The target was a DUF2505 domain-containing protein from Corynebacterium.

Target sequence: MAQTKRISRTLDLPIDRIWEIVTSEVFLTTTEKMVDAGNTEIENGSREVEADGKVRAHAEVVRAEDEEQGVPEMRTQQDSVITTVTGNPGEREFDLTSDLPLPGNIGKVQTHYHFVESAPDGASTKVETVVEVECKLPFVGKKLEDNVIENSEKTIDNSLERIRRFS

Starting minibinder sequence: MSDEEDDRDSRYDESARRFLQDFQRRIEEAERNGPLSPEEREEMRRAFEIAKRALVRLDEHPI

Modelled complex:
Amino acid sequence: MAQTKRISRTLDLPIDRIWEIVTSEVFLTTTEKMVDAGNTEIENGSREVEADGKVRAHAEVVRAEDEEQGVPEMRTQQDSVITTVTGNPGEREFDLTSDLPLPGNIGKVQTHYHFVESAPDGASTKVETVVEVECKLPFVGKKLEDNVIENSEKTIDNSLERIRRFS
Amino acid sequence: MSDEEDDRDSRYDESARRFLQDFQRRIEEAERNGPLSPEEREEMRRAFEIAKRALVRLDEHPI
Repeated sequence: MAQTKRISRTLDLPIDRIWEIVTSEVFLTTTEKMVDAGNTEIENGSREVEADGKVRAHAEVVRAEDEEQGVPEMRTQQDSVITTVTGNPGEREFDLTSDLPLPGNIGKVQTHYHFVESAPDGASTKVETVVEVECKLPFVGKKLEDNVIENSEKTIDNSLERIRRFS
Repeated sequence: MSDEEDDRDSRYDESARRFLQDFQRRIEEAERNGPLSPEEREEMRRAFEIAKRALVRLDEHPI
């Protein structure tokens, strides 16, 4: 039922810079510099550093579904996403997990990023990503999972491009 | 009647849109040919509405 896909990329950025970006308040709690975000806003975003150094963030993602120009303040969709970053800025690797529960408690999408310094001069970072999706919806669950997997490279590349935009 | 050239379609990526169109076609076919019970058809409609919302959200998160 659950499906996974592994995606490997390289960022031409030092790993400490990447850590600084993906743990920042602006990155975790706003839509700034997102690729293809449309009319998306984040409400009630929060970021905290836990006692063990882990960075954890929560975001309520809201998409305005106004019809044309009718009611721009109407908010009809809201997602809860949790981002967890483990590791320290001085280490040569760290992990980031993004957890998105699907509406109606019918499943989830989890994306795990593993960042590893990949060049001796520290100028580039290898990004190993695993996307996992499970959807228990009758009739459509497998097709939804297939669609998530089919689009996962684009989603990951957009996230990495967002990181580049902050650098 | 322009039927609102649905703005919601501009929020889906191309592959999500193809998935939704294909599934909608299957629902219409099932309604005409009637192999499903009324309860199963209603469950199928509810699942389709949830799937629409889930597919649109994948690129709209911080990471």

All structures and binding outcomes described here were predicted by computation, and none was measured.

The first mutant put aspartate in place of the binder's Ser15 and isoleucine in place of Asp59. Ser15 had hydrogen-bonded to target Asn147 and Asn151, and Asp59 had formed a salt bridge with target Lys154. The upshot for this variant was that it was predicted to bind worse, so the starting design remained the template. No reliable pose emerged, although disturbing either polar contact could have been responsible.

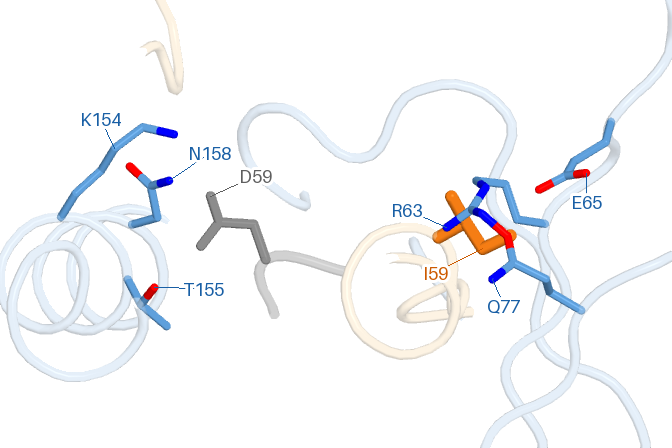
Isoleucine in place of Asp59, overlaid on the earlier pose near target Arg63, Lys154 and Asn158, with the old side chain gray, the new one orange and target residues blue. Only one of the repeated predictions is pictured each time, with dashes for its possible hydrogen bonds; the text counts only contacts that most of the models share.

The second mutant carried glutamate in place of Asp7 and serine in place of Ala47. Asp7, in the binder's first helix, had no lasting contact, while Ala47, in the third, grazed target Leu137, Pro138 and Val140. Computed for this pair: essentially unaltered binding, and the template stood. Ser47 likewise only brushed the target, probably being too short to engage it.

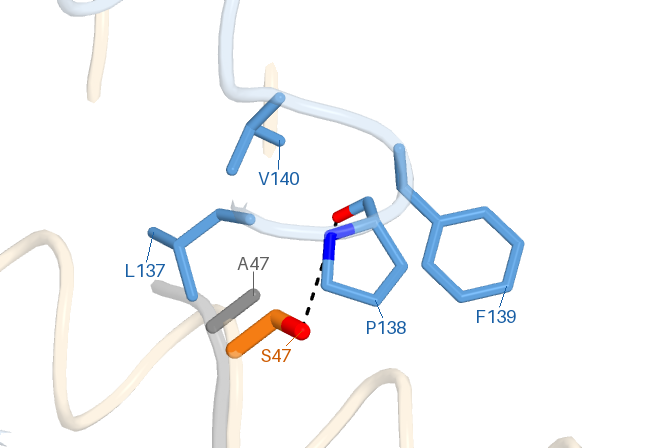
Serine in place of Ala47, with target Leu137, Pro138, Phe139 and Val140.

Next came glutamate alone in place of Ala47, the residue lying loosely against target Leu137, Pro138 and Val140. Following this substitution, predicted binding was enhanced, and the mutant became the template. Glu47 lay along target Leu137 through Val140 and hydrogen-bonded to the backbone of Phe139 and Val140. A target helix begins there, and the free amide groups at such a helix end suit a carboxylate. Glutamate apparently had the length to reach them.

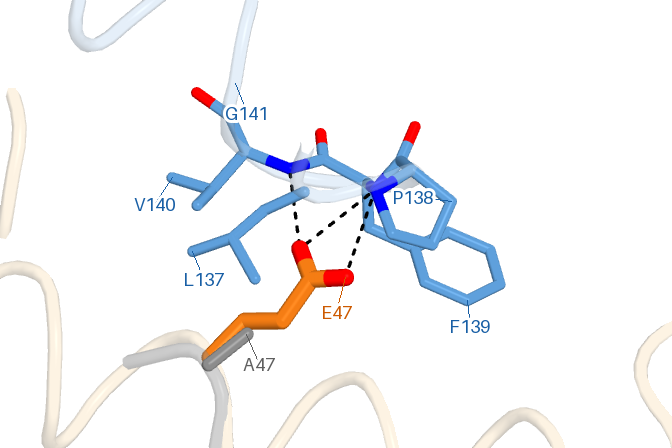
Glutamate in place of Ala47, with target Leu137 through Gly141.

The fourth mutant combined leucine in place of Asp13 with aspartate in place of both Glu47 and Glu60. Asp13 had skimmed target Asn151 and Lys154, Glu47 had held the backbone of target Phe139 and Val140, and Glu60 had bonded to target Thr40 and Arg63. As to the result, this variant was expected to bind worse and was set aside. It could not be placed with confidence. The shorter acids may have fallen short of their partners, but no substitution was tested alone.

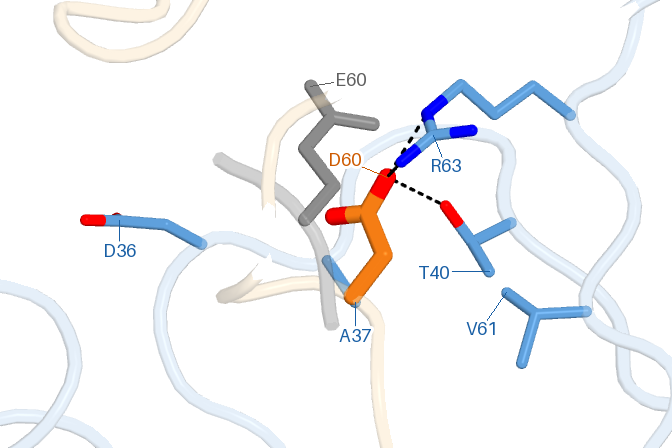
Aspartate in place of Glu60, with target Thr40, Val61 and Arg63.

The fifth mutant had methionine in place of Glu47, leucine in place of Arg53 and tryptophan in place of Pro62. Glu47 had bonded to the target backbone at Phe139 and Val140, Arg53 had rested on target Pro103, and Pro62 on target Ile42. Computed for these substitutions: weaker binding, with no change of template. The pose was uncertain. Methionine could not replace the carboxylate's hydrogen bonds, and tryptophan may have been too bulky for the binder's tail.

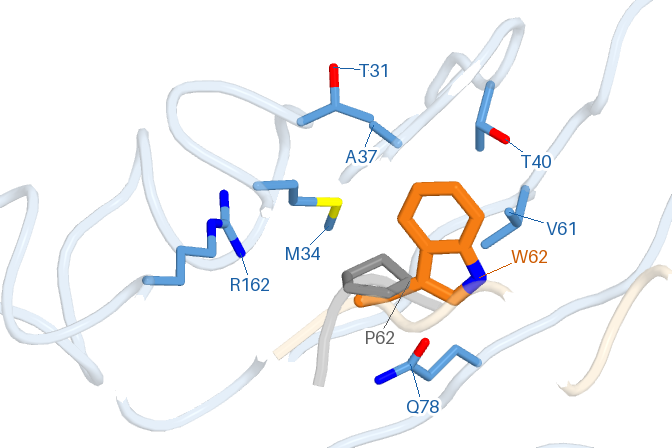
Tryptophan in place of Pro62, with target Met34, Val61 and Arg162.

The sixth mutant set isoleucine in place of Glu47, beside target Phe139, and histidine in place of Pro62, which had touched target Ile42. Following these substitutions, modelled binding was reduced, and neither was kept. Again there was no dependable pose. Three weakened mutants in succession had lacked Glu47, which suggested that it mattered, though each had other changes.

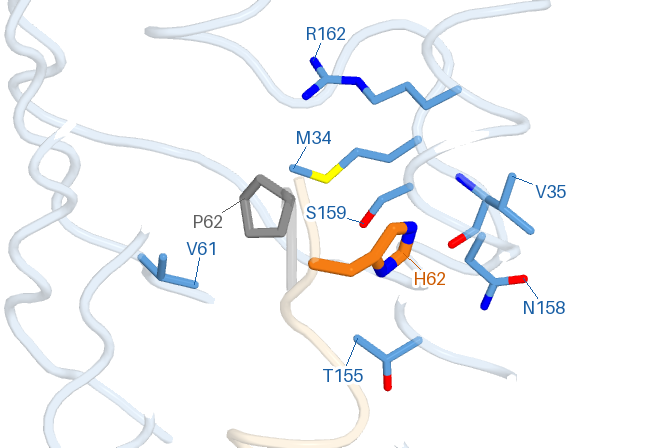
Histidine in place of Pro62, with target Met34, Val61 and Arg162.

In the seventh mutant, the third helix received glutamine in place of Glu43 and phenylalanine in place of Leu55. Glu43 had lain against target Phe139, and Leu55 against target Leu144 and Asn147. The finding for this variant was that it was predicted to bind better, and it became the template. Gln43 stayed on target Phe139, while Phe55 touched target Asn147 and made a backbone hydrogen bond to target Arg63. The binder also shifted, bringing its Val56 onto target Leu100, so the gain may have reflected a new seating more than either side chain.

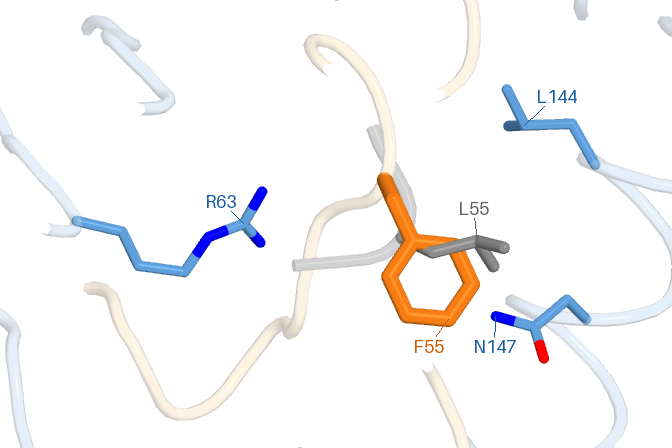
Phenylalanine in place of Leu55, with target Arg63, Leu144 and Asn147.

The eighth mutant introduced lysine in place of Arg57, arginine in place of Glu60 and glutamine in place of Ile63. Arg57 had bonded to the backbone of target Asp36, Glu60 had paired with target Arg63, and Ile63 had nestled among target Phe27, Leu96 and Tyr113. Computed for this combination: weaker binding, so the template was retained. In a shifted pose, Lys57 met target Asp79 and Leu100, Arg60 approached target Arg63, and Gln63 left the hydrophobic cluster. Charge repulsion in this particular pose was one plausible cost.

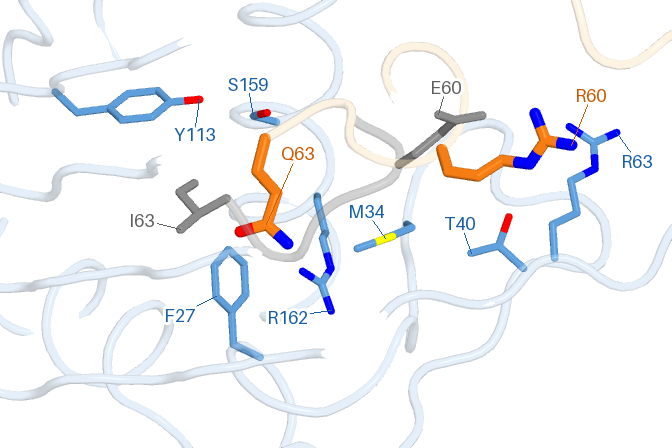
Glutamine in place of Ile63 and arginine in place of Glu60, with target Phe27, Thr40, Arg63 and Tyr113.

The ninth mutant had alanine in place of Arg57 and arginine in place of Glu60, the respective partners of target Asp36 and Arg63. Following these substitutions, predicted binding was enhanced, and both were carried forward. The binder moved, with Ala57 against target Asp79 and Pro103 and Arg60 against target Ala37 and Thr40. Arginine at position 60 was thus not harmful in itself. A small residue at 57, or the retained Ile63, may have let it settle clear of the like charge.

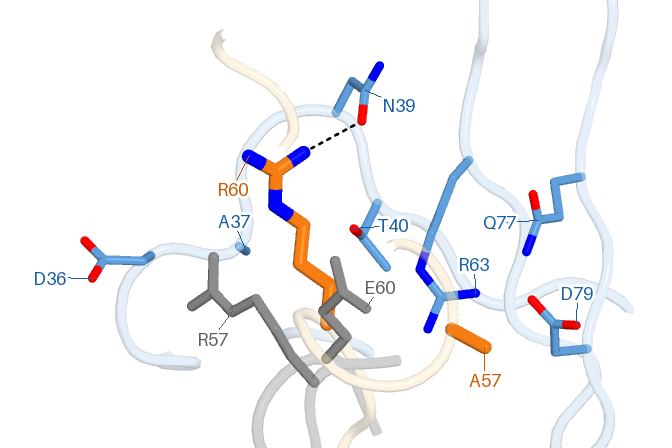
Arginine in place of Glu60 and alanine in place of Arg57, with target Ala37, Thr40, Arg63 and Asp79.

The tenth mutant put leucine in place of both Phe19 and Ile50, and alanine in place of Arg53. Phe19 had covered target Val140, Lys143 and Leu144, Ile50 had met target Ile106 and Leu137, and Arg53 target Gln77 and Pro103. For this variant the prediction was better binding, and it took over as template. Leu19 lay on target Lys143 and Asn147, Leu50 kept the same partners, and Ala53 preserved the contact with target Pro103 and a backbone bond to target Gln77. Smaller side chains may have fitted more easily, but the contacts offered no clear explanation.

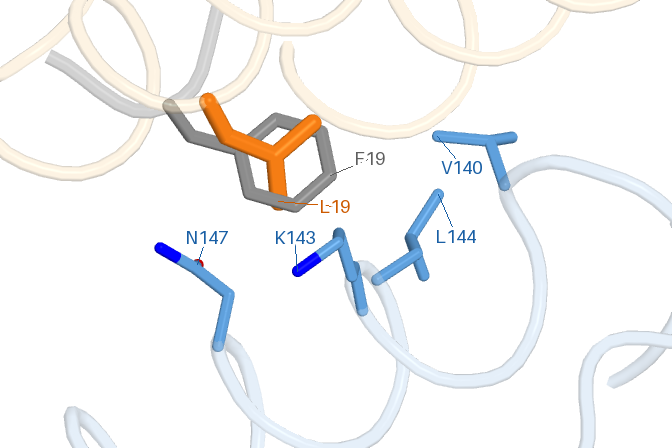
Leucine in place of Phe19, with target Val140, Lys143, Leu144 and Asn147.

The eleventh mutant carried phenylalanine in place of Arg26, asparagine in place of Ala53 and valine in place of His61. Arg26 had no persistent partner, Ala53 had touched target Gln77 and Pro103, and His61 target Leu100. Following these substitutions, computed binding was greatly reduced, and the template stood. Phe26 settled on target Val140 and Lys143, Asn53 kept the old partners, and Val61 added target Val81. However, binder Leu19 lost target Lys143 and binder Phe23 lost target Phe139, so the new ring may have displaced its neighbours, although its effect was not isolated.

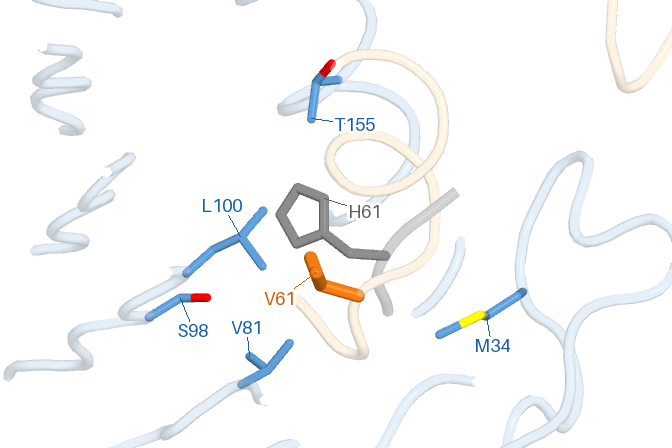
Valine in place of His61, with target Val81, Ser98 and Leu100.

The twelfth mutant had aspartate in place of Glu47 and glutamine in place of Ile63. Glu47 had still bonded to the backbone of target Phe139 and Val140, and Ile63 had sat among target Phe27, Leu96 and Tyr113. The upshot was a variant predicted to bind far worse, and it was dropped. Asp47 touched target Leu137 and Pro138 but made neither hydrogen bond, presumably for want of one methylene group. Gln63 made only glancing contacts.

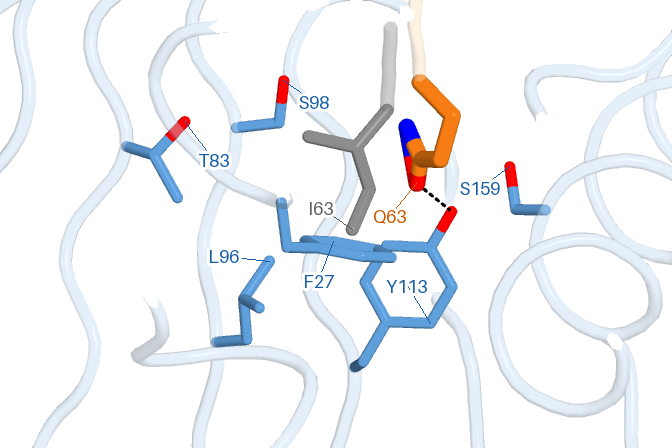
Glutamine in place of Ile63, with target Phe27, Leu96 and Tyr113.

The thirteenth mutant paired serine in place of Pro35, a loop residue without a regular target contact, with glutamine in place of Ile63, again at target Phe27, Leu96 and Tyr113. Computed for this pair: tighter binding, making it the template. Ser35 found no partner, Gln63 only skimmed the target, and binder Phe55 gained target Leu144, which hardly accounted for the improvement. Since glutamine was tolerated here, Asp47 was the likelier cause of the preceding loss.

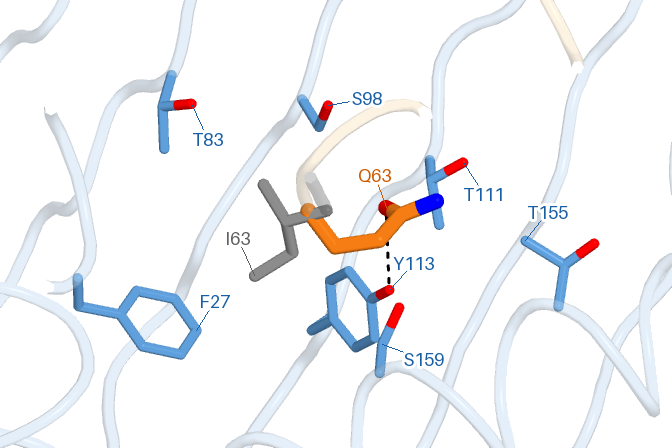
Glutamine in place of Ile63, with target Phe27, Ser98, Thr111 and Tyr113.

The fourteenth mutant set asparagine in place of Arg11, which had no stable contact, and serine in place of Val56, which had leaned on target Gln77 and bonded through its backbone to target Arg63. Following these substitutions, predicted binding was practically unaltered, and the template was kept. Asn11 remained free, and Ser56 lost the packing but held the bond. A few neighbouring contacts also lapsed, so the main chain may have mattered more here than the side chain.

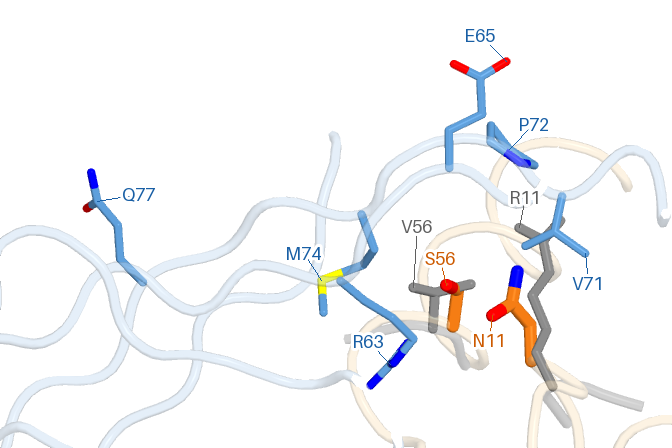
Serine in place of Val56 and asparagine in place of Arg11, with target Arg63, Glu65 and Gln77.

The fifteenth mutant had glutamate in place of Arg26, aspartate in place of Glu40 and isoleucine in place of Leu58. Arg26 had grazed target Phe139, Glu40 had rested on it, and Leu58 had contacted target Leu100, Leu102, Val109 and Val148. On balance, this variant was expected to bind about the same, and it was not adopted. Glu26 formed a salt bridge with target Lys143, Asp40 stayed on target Phe139, and Ile58 kept only target Leu102 and Val109. The added charge pair and the poorer packing may have cancelled, or both may have been minor.

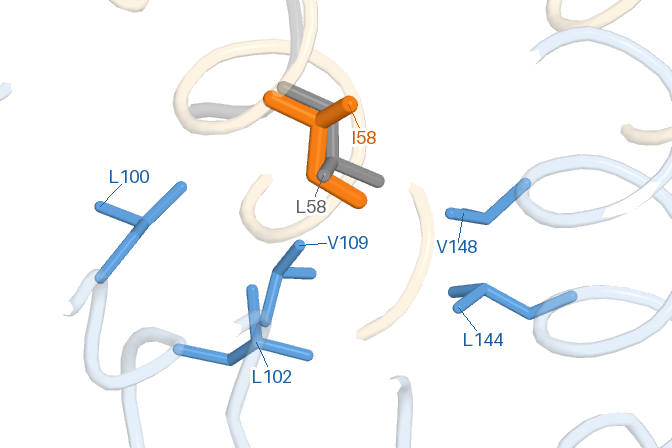
Isoleucine in place of Leu58, with target Leu100, Leu102, Val109 and Val148.

The sixteenth mutant put leucine in place of Met44, isoleucine in place of Arg60 and threonine in place of Gln63. Met44 had touched target Phe139, Arg60 had run along target Asp36 through Gly38 and bonded to the Asp36 backbone, and Gln63 had lain loosely near target Tyr113. Computed for these substitutions: much weaker binding, leaving the template unchanged. Leu44 kept its partner, Ile60 moved toward target Thr40, Val61 and Arg63, and the Thr63 backbone bonded to target Gln78. Losing arginine's hold on the target loop was a plausible but unproven cause.

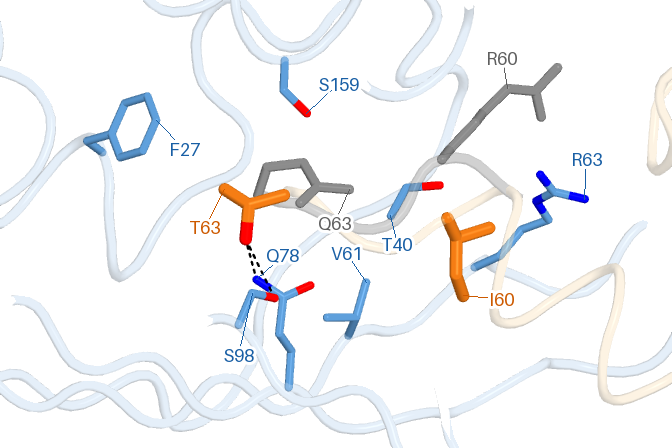
Isoleucine in place of Arg60 and threonine in place of Gln63, with target Thr40, Val61, Arg63 and Gln78.

The seventeenth mutant carried glutamate in place of Arg26, at the fringe of target Phe139, and arginine in place of Glu49, which had no consistent contact. Following these substitutions, modelled binding was essentially unaltered, and the template stayed. Glu26 again paired with target Lys143, and Arg49 remained unengaged. That salt bridge had now appeared twice without a net benefit, perhaps because water competes well for surface charges.

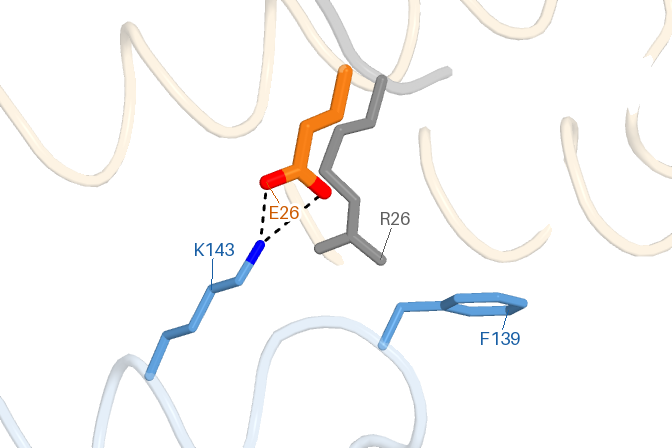
Glutamate in place of Arg26, with target Phe139 and Lys143.

The best design overall was the thirteenth mutant, predicted to bind far better than the starting design through a confidently modelled interface. It had acquired Leu19, Ser35, Gln43, Glu47, Leu50, Ala53, Phe55, Ala57, Arg60 and Gln63.

Final sequence: MSDEEDDRDSRYDESARRLLQDFQRRIEEAERNGSLSPEEREQMRREFELAKAAFVALDRHPQ

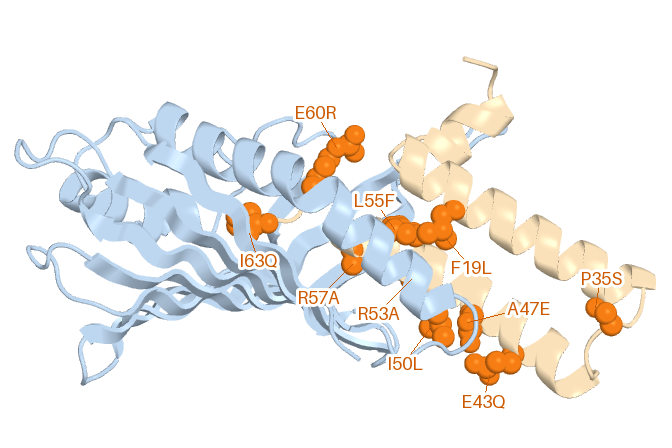
The final complex, with the target pale blue, the binder pale orange and the side chains that differ from the start as orange spheres.

The predictions most clearly favored glutamate at binder position 47, long enough to reach the backbone of target Phe139 and Val140. Around it, binder Phe23, Glu40, Gln43 and Met44 enclosed target Phe139. The favored design also had hydrophobic side chains at 50, 55 and 58, facing target Leu137, Leu144 and Leu102 respectively, while Ser15 and Leu19 met the target helix bearing Asn147. Alanines at 53 and 57 suited the stretch where the binder's backbone bonded to target Gln77 and Arg63, and arginine at 60 suited the target's Asp36 loop, although all three arrived with other changes. Position 63 did not have to be hydrophobic.

The predictions disfavored mutants that shortened Glu47 or made it hydrophobic, and those that brought a like charge against target Arg63 or gave up the hold on the Asp36 loop. Combinations containing aromatic residues at binder positions 26 or 62 also fared poorly, and an added salt bridge to target Lys143 brought no evident gain.